Client: What surface of the target does this nanobody cover?

Consultant: Mostly a face of beta strands and adjoining loops, where aromatic and small hydrophobic side chains lie among charged ones. The target is a DUF4440 domain-containing protein from Microbacteriaceae. Every structure and binding effect here is inferred by computation, not observed.

Client: The target sequence is MTTRDDQGRSVDQAQEALHEAMRGGDVSHLRELLYEGLAFELPGESVIGRAADLDAHASGATRFDKLSELHRSTLEHDGHGRTSSLVDIVVFDGGHRIEARMMYRRYWSIIEGRWQVVAGSAEPSA

The starting nanobody is QVQLQESGGGLVQAGGSLRLSCAASGNIFSSTTFGWYRQAPGKEREFVAAILSKRVTVYADSVKGRFTISRDNAKNTVYLQMNSLKPEDTAVYYCASWDSDYWGQGTQVTVSS

Predicted complex (target, then binder):
Amino acid sequence: MTTRDDQGRSVDQAQEALHEAMRGGDVSHLRELLYEGLAFELPGESVIGRAADLDAHASGATRFDKLSELHRSTLEHDGHGRTSSLVDIVVFDGGHRIEARMMYRRYWSIIEGRWQVVAGSAEPSA
Amino acid sequence: QVQLQESGGGLVQAGGSLRLSCAASGNIFSSTTFGWYRQAPGKEREFVAAILSKRVTVYADSVKGRFTISRDNAKNTVYLQMNSLKPEDTAVYYCASWDSDYWGQGTQVTVSS
Repeated sequence: MTTRDDQGRSVDQAQEALHEAMRGGDVSHLRELLYEGLAFELPGESVIGRAADLDAHASGATRFDKLSELHRSTLEHDGHGRTSSLVDIVVFDGGHRIEARMMYRRYWSIIEGRWQVVAGSAEPSA
Repeated sequence: QVQLQESGGGLVQAGGSLRLSCAASGNIFSSTTFGWYRQAPGKEREFVAAILSKRVTVYADSVKGRFTISRDNAKNTVYLQMNSLKPEDTAVYYCASWDSDYWGQGTQVTVSS
């Protein structure tokens, strides 16, 4: 049985909304899907929070030209979930175009009636 | 398969402290992510804290600064140190593994004013 948030979304549907917001640089929807206390681990052991991630999208310092999910694995239990996504990206970052295959792991919880990412990581993948 | 057992709950006065433990069994403790959740009577279960690695922890706003999640891989145990407890913290506390579909049975925490 799939848990639904107040908007009627499963965690898979929330992940789709997140990827759509990332592709469009949609800060408003990103804010709704990312927990205020988010801790997200980047390659090289850097950690980014929600505010910094939103600022990167808002300023155009990060812009996704491509975000294609190749595979997804989802675990869900009573209002919390984990998504693992293998994704091909083309991202414009700091004036450079970067093309990579990434494994995104996101840990979701329903908070204030919405699925939100509370923690996660992104690592390069072969 | 991970099996989880919470302990450490009880009755405490407001301002007091408790340390909850979540003993995990199974072969993958060090590679798994754990969360603490709580459920008060008549309310939905809510997120409290999560730990991915020793450096990465996340807390609900209502507990930030008062609660600390930690893990001891040698003992296959996750802890929730709860300080400055308030009556609003009264709930059954559940440990969950985010890498499997397992919850513990819960441990009751009651904070009296």

I number each chain sequentially, without an antibody scheme. What does R55Y, in the binder's CDR2, do?

Consultant: That candidate is expected to be a much weaker binder than the starting design, our first baseline. Arg55 has no steady target contact, yet with tyrosine there is no reliable pose. The contacts don't explain the loss.

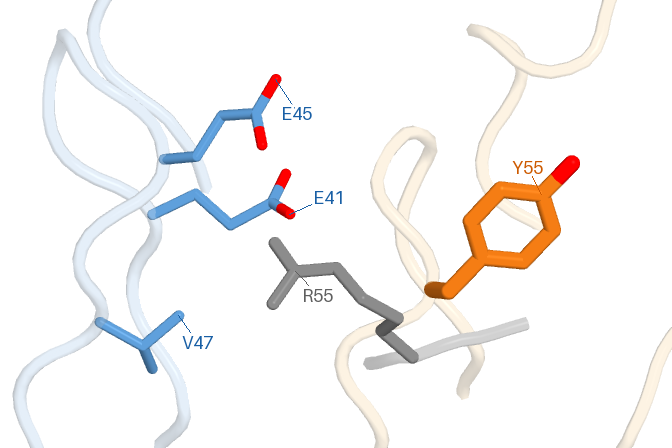
R55Y with target Glu41, Glu45 and Val47; close-ups show the old side chain gray, the new one orange and target residues blue. Only one of the repeated predictions is pictured each time, with dashes for its possible hydrogen bonds; the text follows the consensus of the predictions, so the two can differ.

Client: And W98S, in CDR3?

Consultant: Expect a much weaker binder. Trp98 lies against target Tyr107 and Val118, whereas the serine version finds no convincing placement. A small polar side chain probably leaves that hydrophobic patch uncovered.

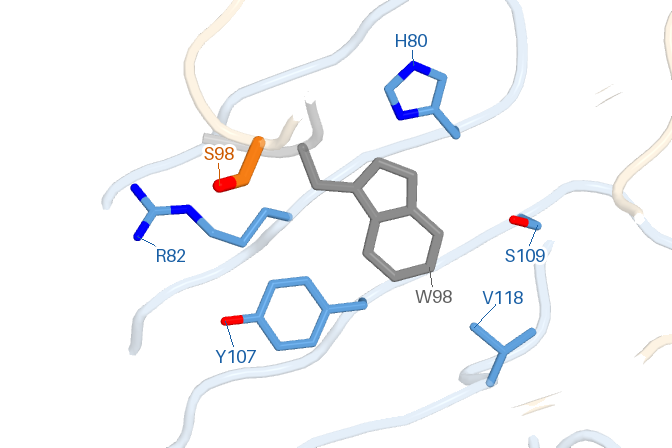
W98S laid onto the earlier pose, with target His80, Tyr107 and Val118.

Client: What about L52Y, in CDR2?

Consultant: This too is predicted to bind much more weakly. Leu52 rests on target Ala119, and with tyrosine the pose becomes uncertain. A long, rigid ring may not fit where the leucine does.

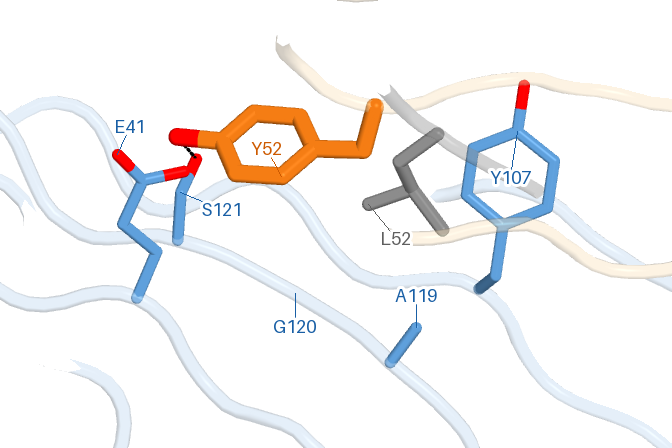
L52Y with target Glu41, Tyr107 and Ala119.

Client: How does Y59F, also in CDR2, fare?

Consultant: It is expected to be a stronger binder and becomes the baseline. Both residues hydrogen-bond to target Tyr35 through their backbone, so removing the hydroxyl leaves that link intact. The contacts offer no reason for the gain.

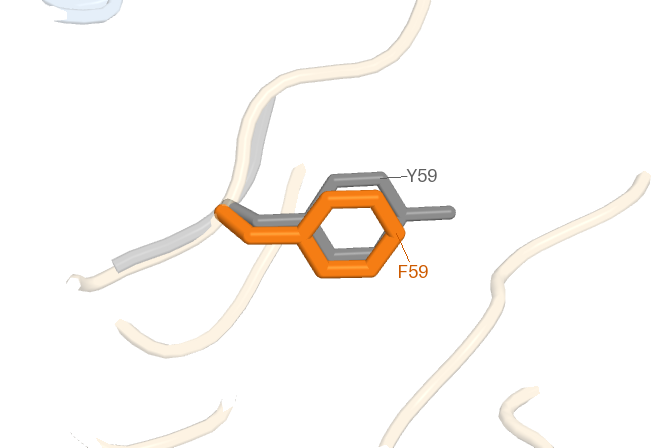
Y59F, with no target residue near enough to draw.

Client: What happens with W98L?

Consultant: A stronger binder is expected, so Leu98 joins Phe59 in the baseline. With Phe59 present, Trp98 touches target Arg82, Arg105, Arg106 and Tyr107, with a backbone hydrogen bond to Arg82. Leucine keeps Tyr107 but packs against target His80 and makes its backbone bond there. Binder Asp99 gains packing and a hydrogen bond with Tyr107, and binder Asp101 bonds to target His77. The smaller hydrophobic side chain seems to let the whole loop settle.

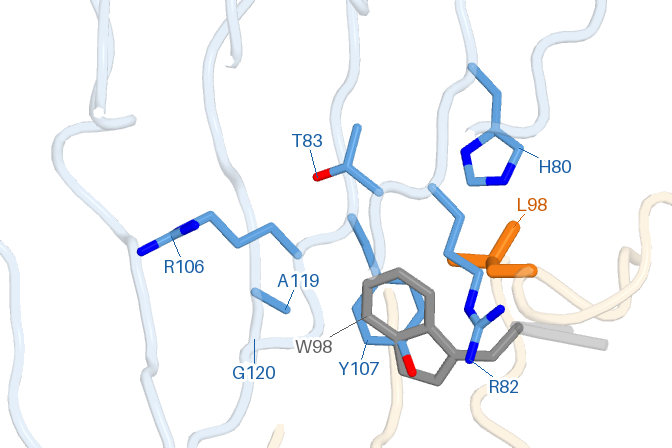
W98L with target His80, Arg82 and Tyr107.

Client: And T33I, in CDR1?

Consultant: The prediction is a weaker binder. Thr33 both touches and hydrogen-bonds to target Tyr107; isoleucine can only touch it. Binder Leu52 gains contact with target Ala39, while binder Val58 loses target Val118. A small polar residue appears to suit this spot better.

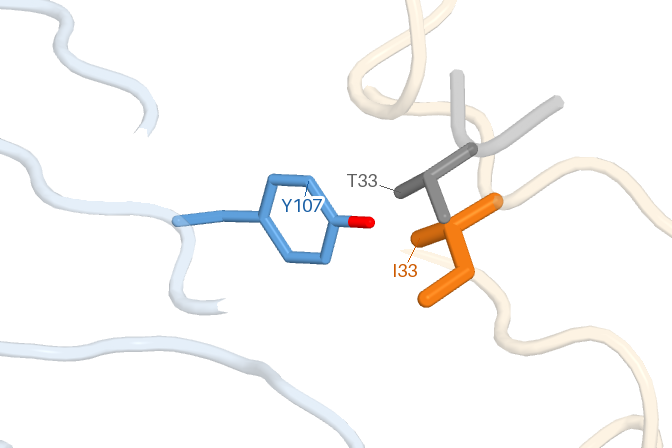
T33I with target Tyr107.

Client: What does K54R do in CDR2?

Consultant: It is expected to bind more strongly, and Arg54 is carried forward. Lys54 lies against target Glu41 and Glu45 and forms salt bridges with Glu45 and Glu123. Arginine gives up those bridges, stays on Glu41 and hydrogen-bonds to the backbone of target Leu42. Its flat guanidinium group may anchor better on that fixed backbone than lysine does on mobile acidic side chains.

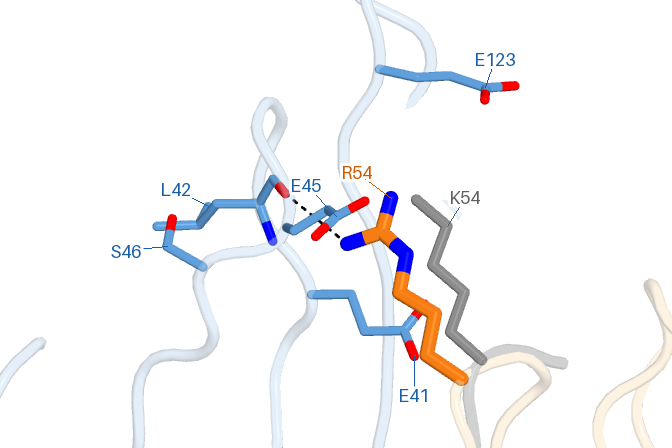
K54R with target Glu41, Leu42, Glu45 and Glu123.

Client: How about R55G?

Consultant: Binding is expected to be about the same, and the baseline keeps Arg55. Neither residue touches the target steadily. The arginine side chain looks dispensable, although the tyrosine candidate shows that not every replacement is tolerated.

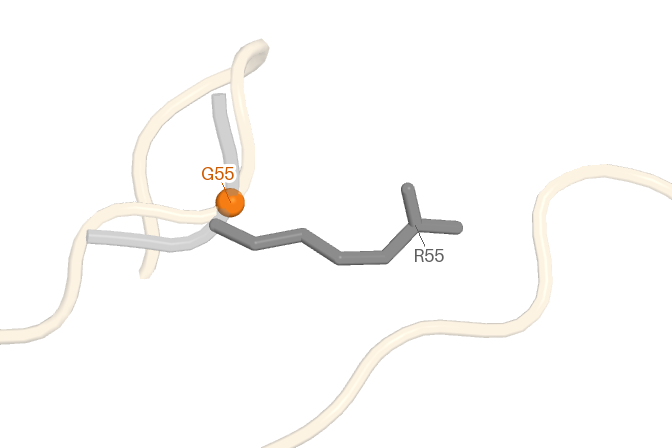
R55G, with no target residue close enough to show.

Client: And D101G, in CDR3?

Consultant: It comes out as a comparable binder in the predictions, so Asp101 stays. Aspartate touches and hydrogen-bonds to target His77, while glycine only grazes target Leu75. In the binder's framework, Arg45 gains a backbone bond to target His80, Tyr37 loses its bonds to target His80 and Ser109, and Phe47 leaves Ser109. These contacts appear exchangeable at little net cost.

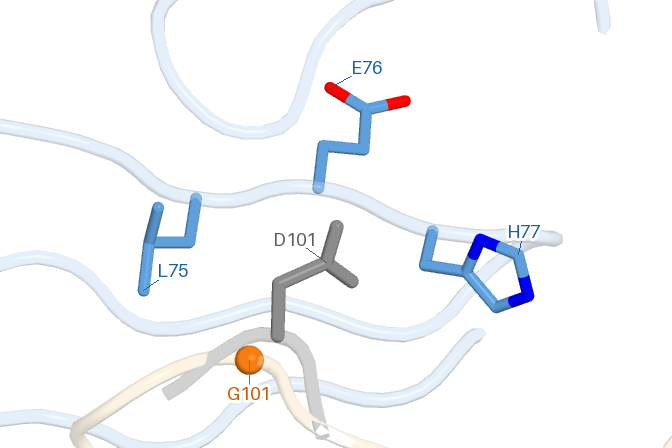
D101G with target Leu75, Glu76 and His77.

Client: What is the outlook for R54Y?

Consultant: A much weaker binder is expected. Tyrosine still lies on target Glu41 and adds a backbone hydrogen bond to it, but arginine's bond to the target's Leu42 backbone is gone. Losing that anchor and the positive charge beside an acidic patch plausibly accounts for it.

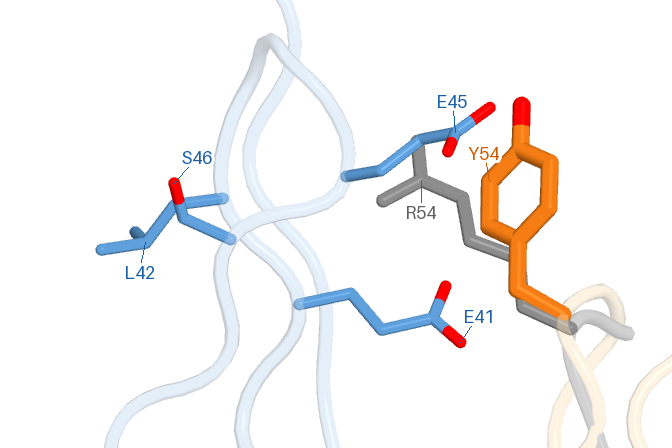
R54Y with target Glu41, Leu42 and Glu45.

Client: And L98F?

Consultant: Predicted binding is far weaker. Phenylalanine retains target Tyr107 but loses leucine's packing and backbone bond with target His80. Binder Asp99 loses its bonds to target Arg82 and Tyr107, and binder Asp61 a bond to target Tyr35, though binder Trp103 gains one to target His77. Hydrophobicity alone seems insufficient; shape matters too.

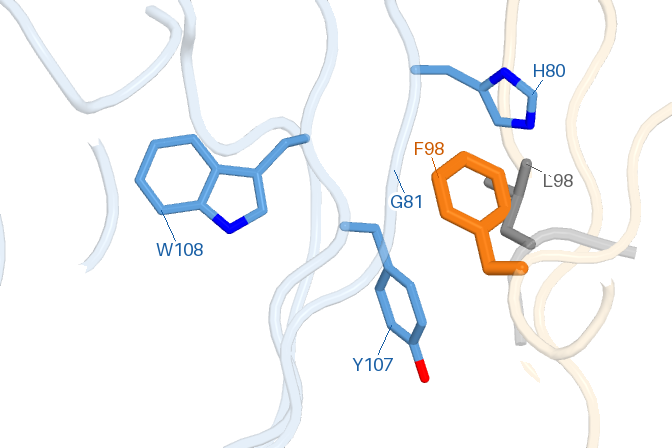
L98F with target His80 and Tyr107.

Client: Where does T33R land?

Consultant: It is expected to be a much weaker binder. In this baseline Thr33 simply rests on target Tyr107. Arginine does too, and adds a salt bridge to target Glu41, but binder Arg54 loses its contact with Glu41 and binder Asp101 its bond to target His77. The newcomer may compete with Arg54 for the same glutamate.

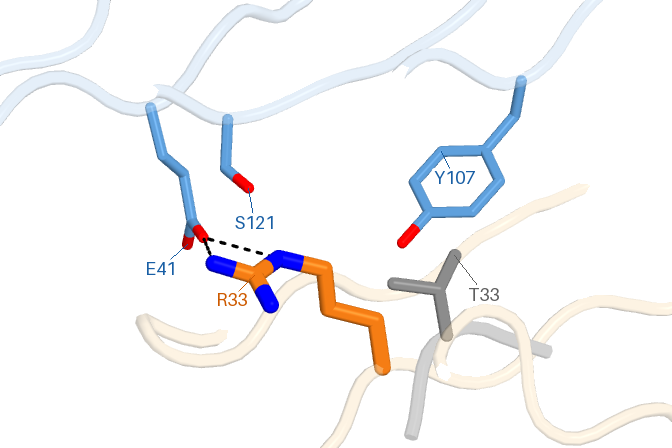
T33R with target Glu41, Tyr107 and Ser121.

Client: What comes of L52G?

Consultant: The expectation is a far weaker binder. Leu52 now packs against target Glu41 and Ala119, and glycine holds neither. Binder Leu98, Asp99 and Asp101 also lose bonds to target His80, Arg82 and His77, respectively, though binder Trp103 gains one to His77. Leucine probably supports the seating of CDR3 as well as its own loop.

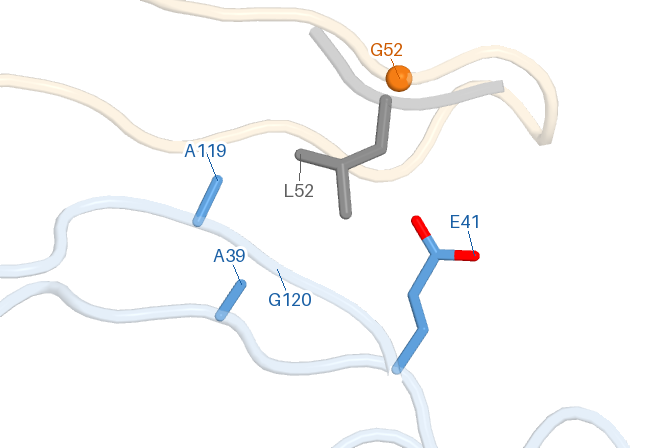
L52G with target Ala39, Glu41 and Ala119.

Client: And R54N?

Consultant: That one is predicted to bind much more weakly. Asparagine only brushes target Glu41 and Val47, without arginine's bond to the target's Leu42 backbone. Binder Leu52 loses target Glu41 and Ala119, and binder Leu98 its backbone bond to target His80. A short, neutral hydrogen-bond donor apparently cannot replace arginine's reach and charge.

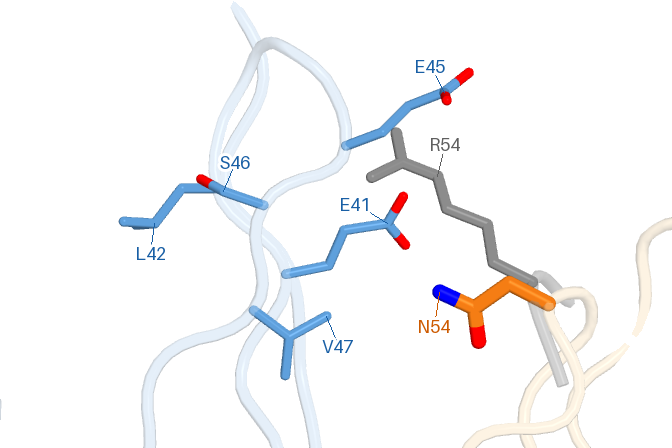
R54N with target Glu41, Leu42 and Val47.

Client: What about S53D, next door in CDR2?

Consultant: It is expected to be a weaker binder. Ser53 hardly meets target Glu41, while aspartate places a negative charge close to that carboxylate. Repulsion is the likely cause.

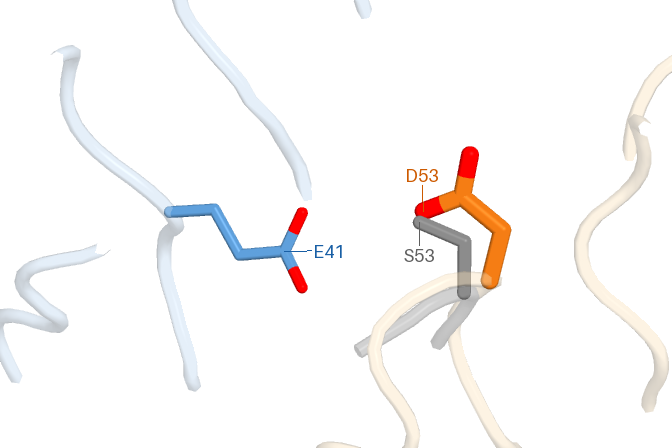
S53D with target Glu41.

Client: How does F59W compare?

Consultant: Weaker binding is predicted. The backbone bond to target Tyr35 persists, as it does with tyrosine and phenylalanine. The contacts don't reveal why phenylalanine fares best of these rings.

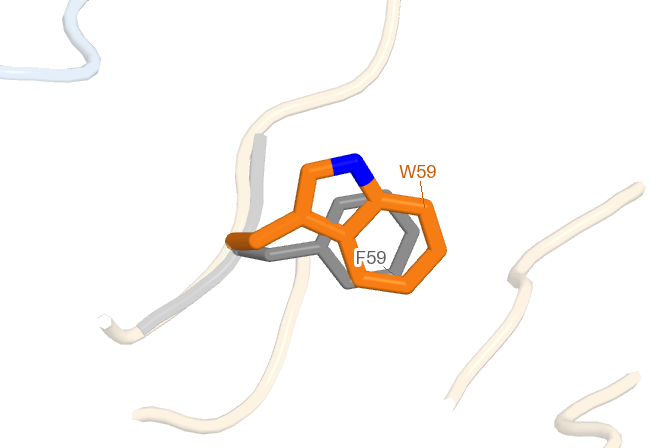
F59W, with no target residue within drawing range.

Client: And L52V?

Consultant: Expect a much weaker binder. Valine scarcely reaches target Glu41 and Ala119, where leucine sits snugly, and binder Leu98 loses its backbone bond to target His80. Taken with glycine and tyrosine, this suggests the site needs leucine's particular length and shape.

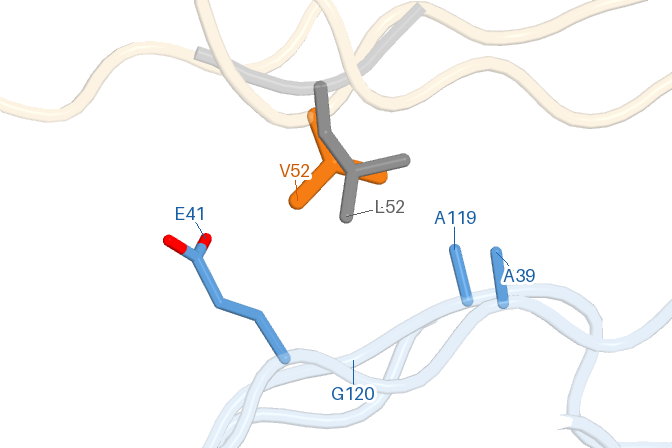
L52V with target Ala39, Glu41 and Ala119.

Client: What does D99T do in CDR3?

Consultant: It gives a weaker binder in the predictions. Threonine keeps the backbone bond to target Arg82 and the bond to target Tyr107, but not aspartate's packing on that ring. Binder Ser53 and Arg54 gain bonds to target Glu41, while binder Leu98 and Asp101 lose theirs to target His80 and His77. Aspartate may position the loop better, and its charge may suit the nearby target arginines.

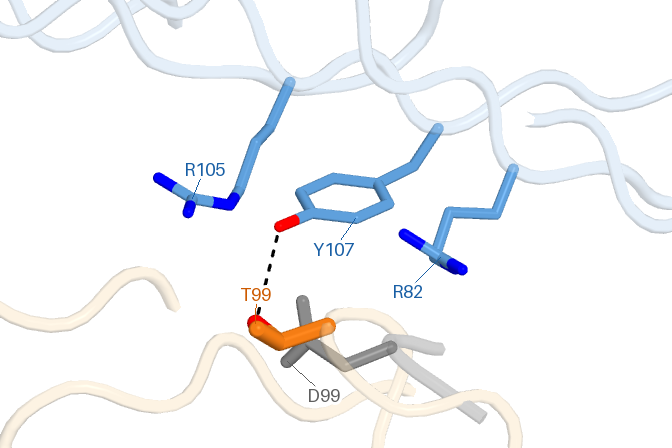
D99T with target Arg82, Arg105 and Tyr107.

Client: And L98H?

Consultant: A much weaker binder is expected. The pose shifts, and histidine trades leucine's hold on target His80 for target Arg82, Thr83, Arg105 and Arg106, while keeping Tyr107. Binder Arg45 meets target His77 and binder Ser53 bonds to target Glu41, but binder Tyr37 loses its bonds to target His80 and Ser109, and binder Phe47 leaves Ser109. The polar ring seems to pull the nanobody into a poorer arrangement despite its broad contact.

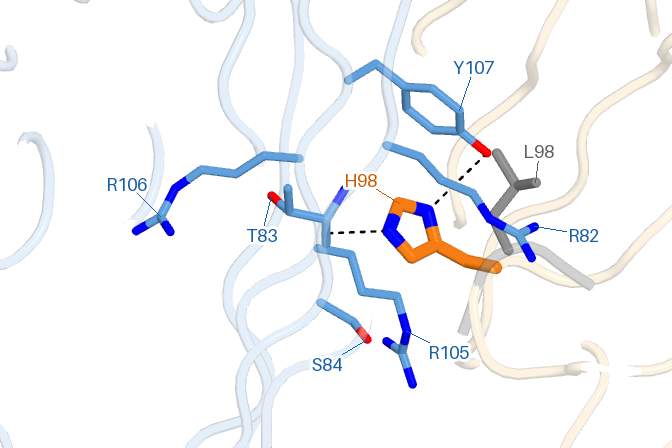
L98H, with the old binder laid onto the new pose, beside target Arg82, Arg105 and Tyr107.

Client: Which design is best overall?

Consultant: The one carrying Y59F+W98L+K54R. It is expected to be a much stronger binder than the starting nanobody, and its interface is confidently predicted. Its sequence is QVQLQESGGGLVQAGGSLRLSCAASGNIFSSTTFGWYRQAPGKEREFVAAILSRRVTVFADSVKGRFTISRDNAKNTVYLQMNSLKPEDTAVYYCASLDSDYWGQGTQVTVSS

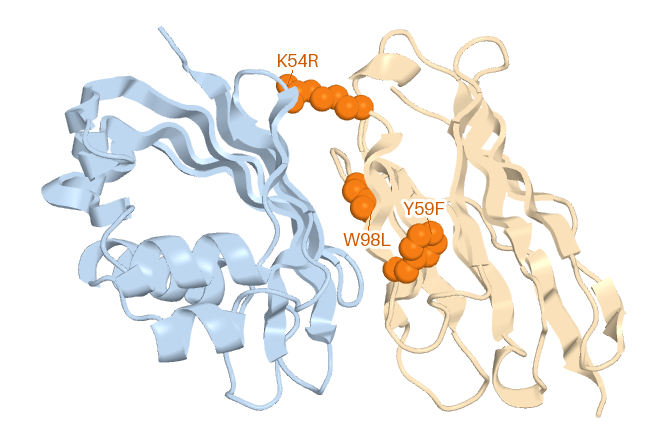
The whole final complex, target pale blue and binder pale orange, with side chains that differ from the start as orange spheres.

Client: So what does this target want from a binder?

Consultant: The predictions favor closely fitted leucines at binder position 52, against target Glu41 and Ala119, and at 98, against target His80 and Tyr107. They favor arginine at 54, reaching the target's Leu42 backbone, aspartate at 99 and a small threonine at 33, both beside Tyr107, and phenylalanine at 59. Binder Tyr37, Phe47, Val56, Val58, Asp61 and Trp103 complete the interface, though no candidate tests them. Positions 55 and 101 tolerate glycine without benefit.

The predictions disfavor shorter side chains or tyrosine at 52, aromatic or small polar ones at 98, neutral replacements at 54, larger residues at 33, tyrosine at 55, tryptophan at 59, and negative charge at 53, near target Glu41. Across this surface, they favor preserving the fit of neighboring loops over adding an isolated salt bridge or extra bulk.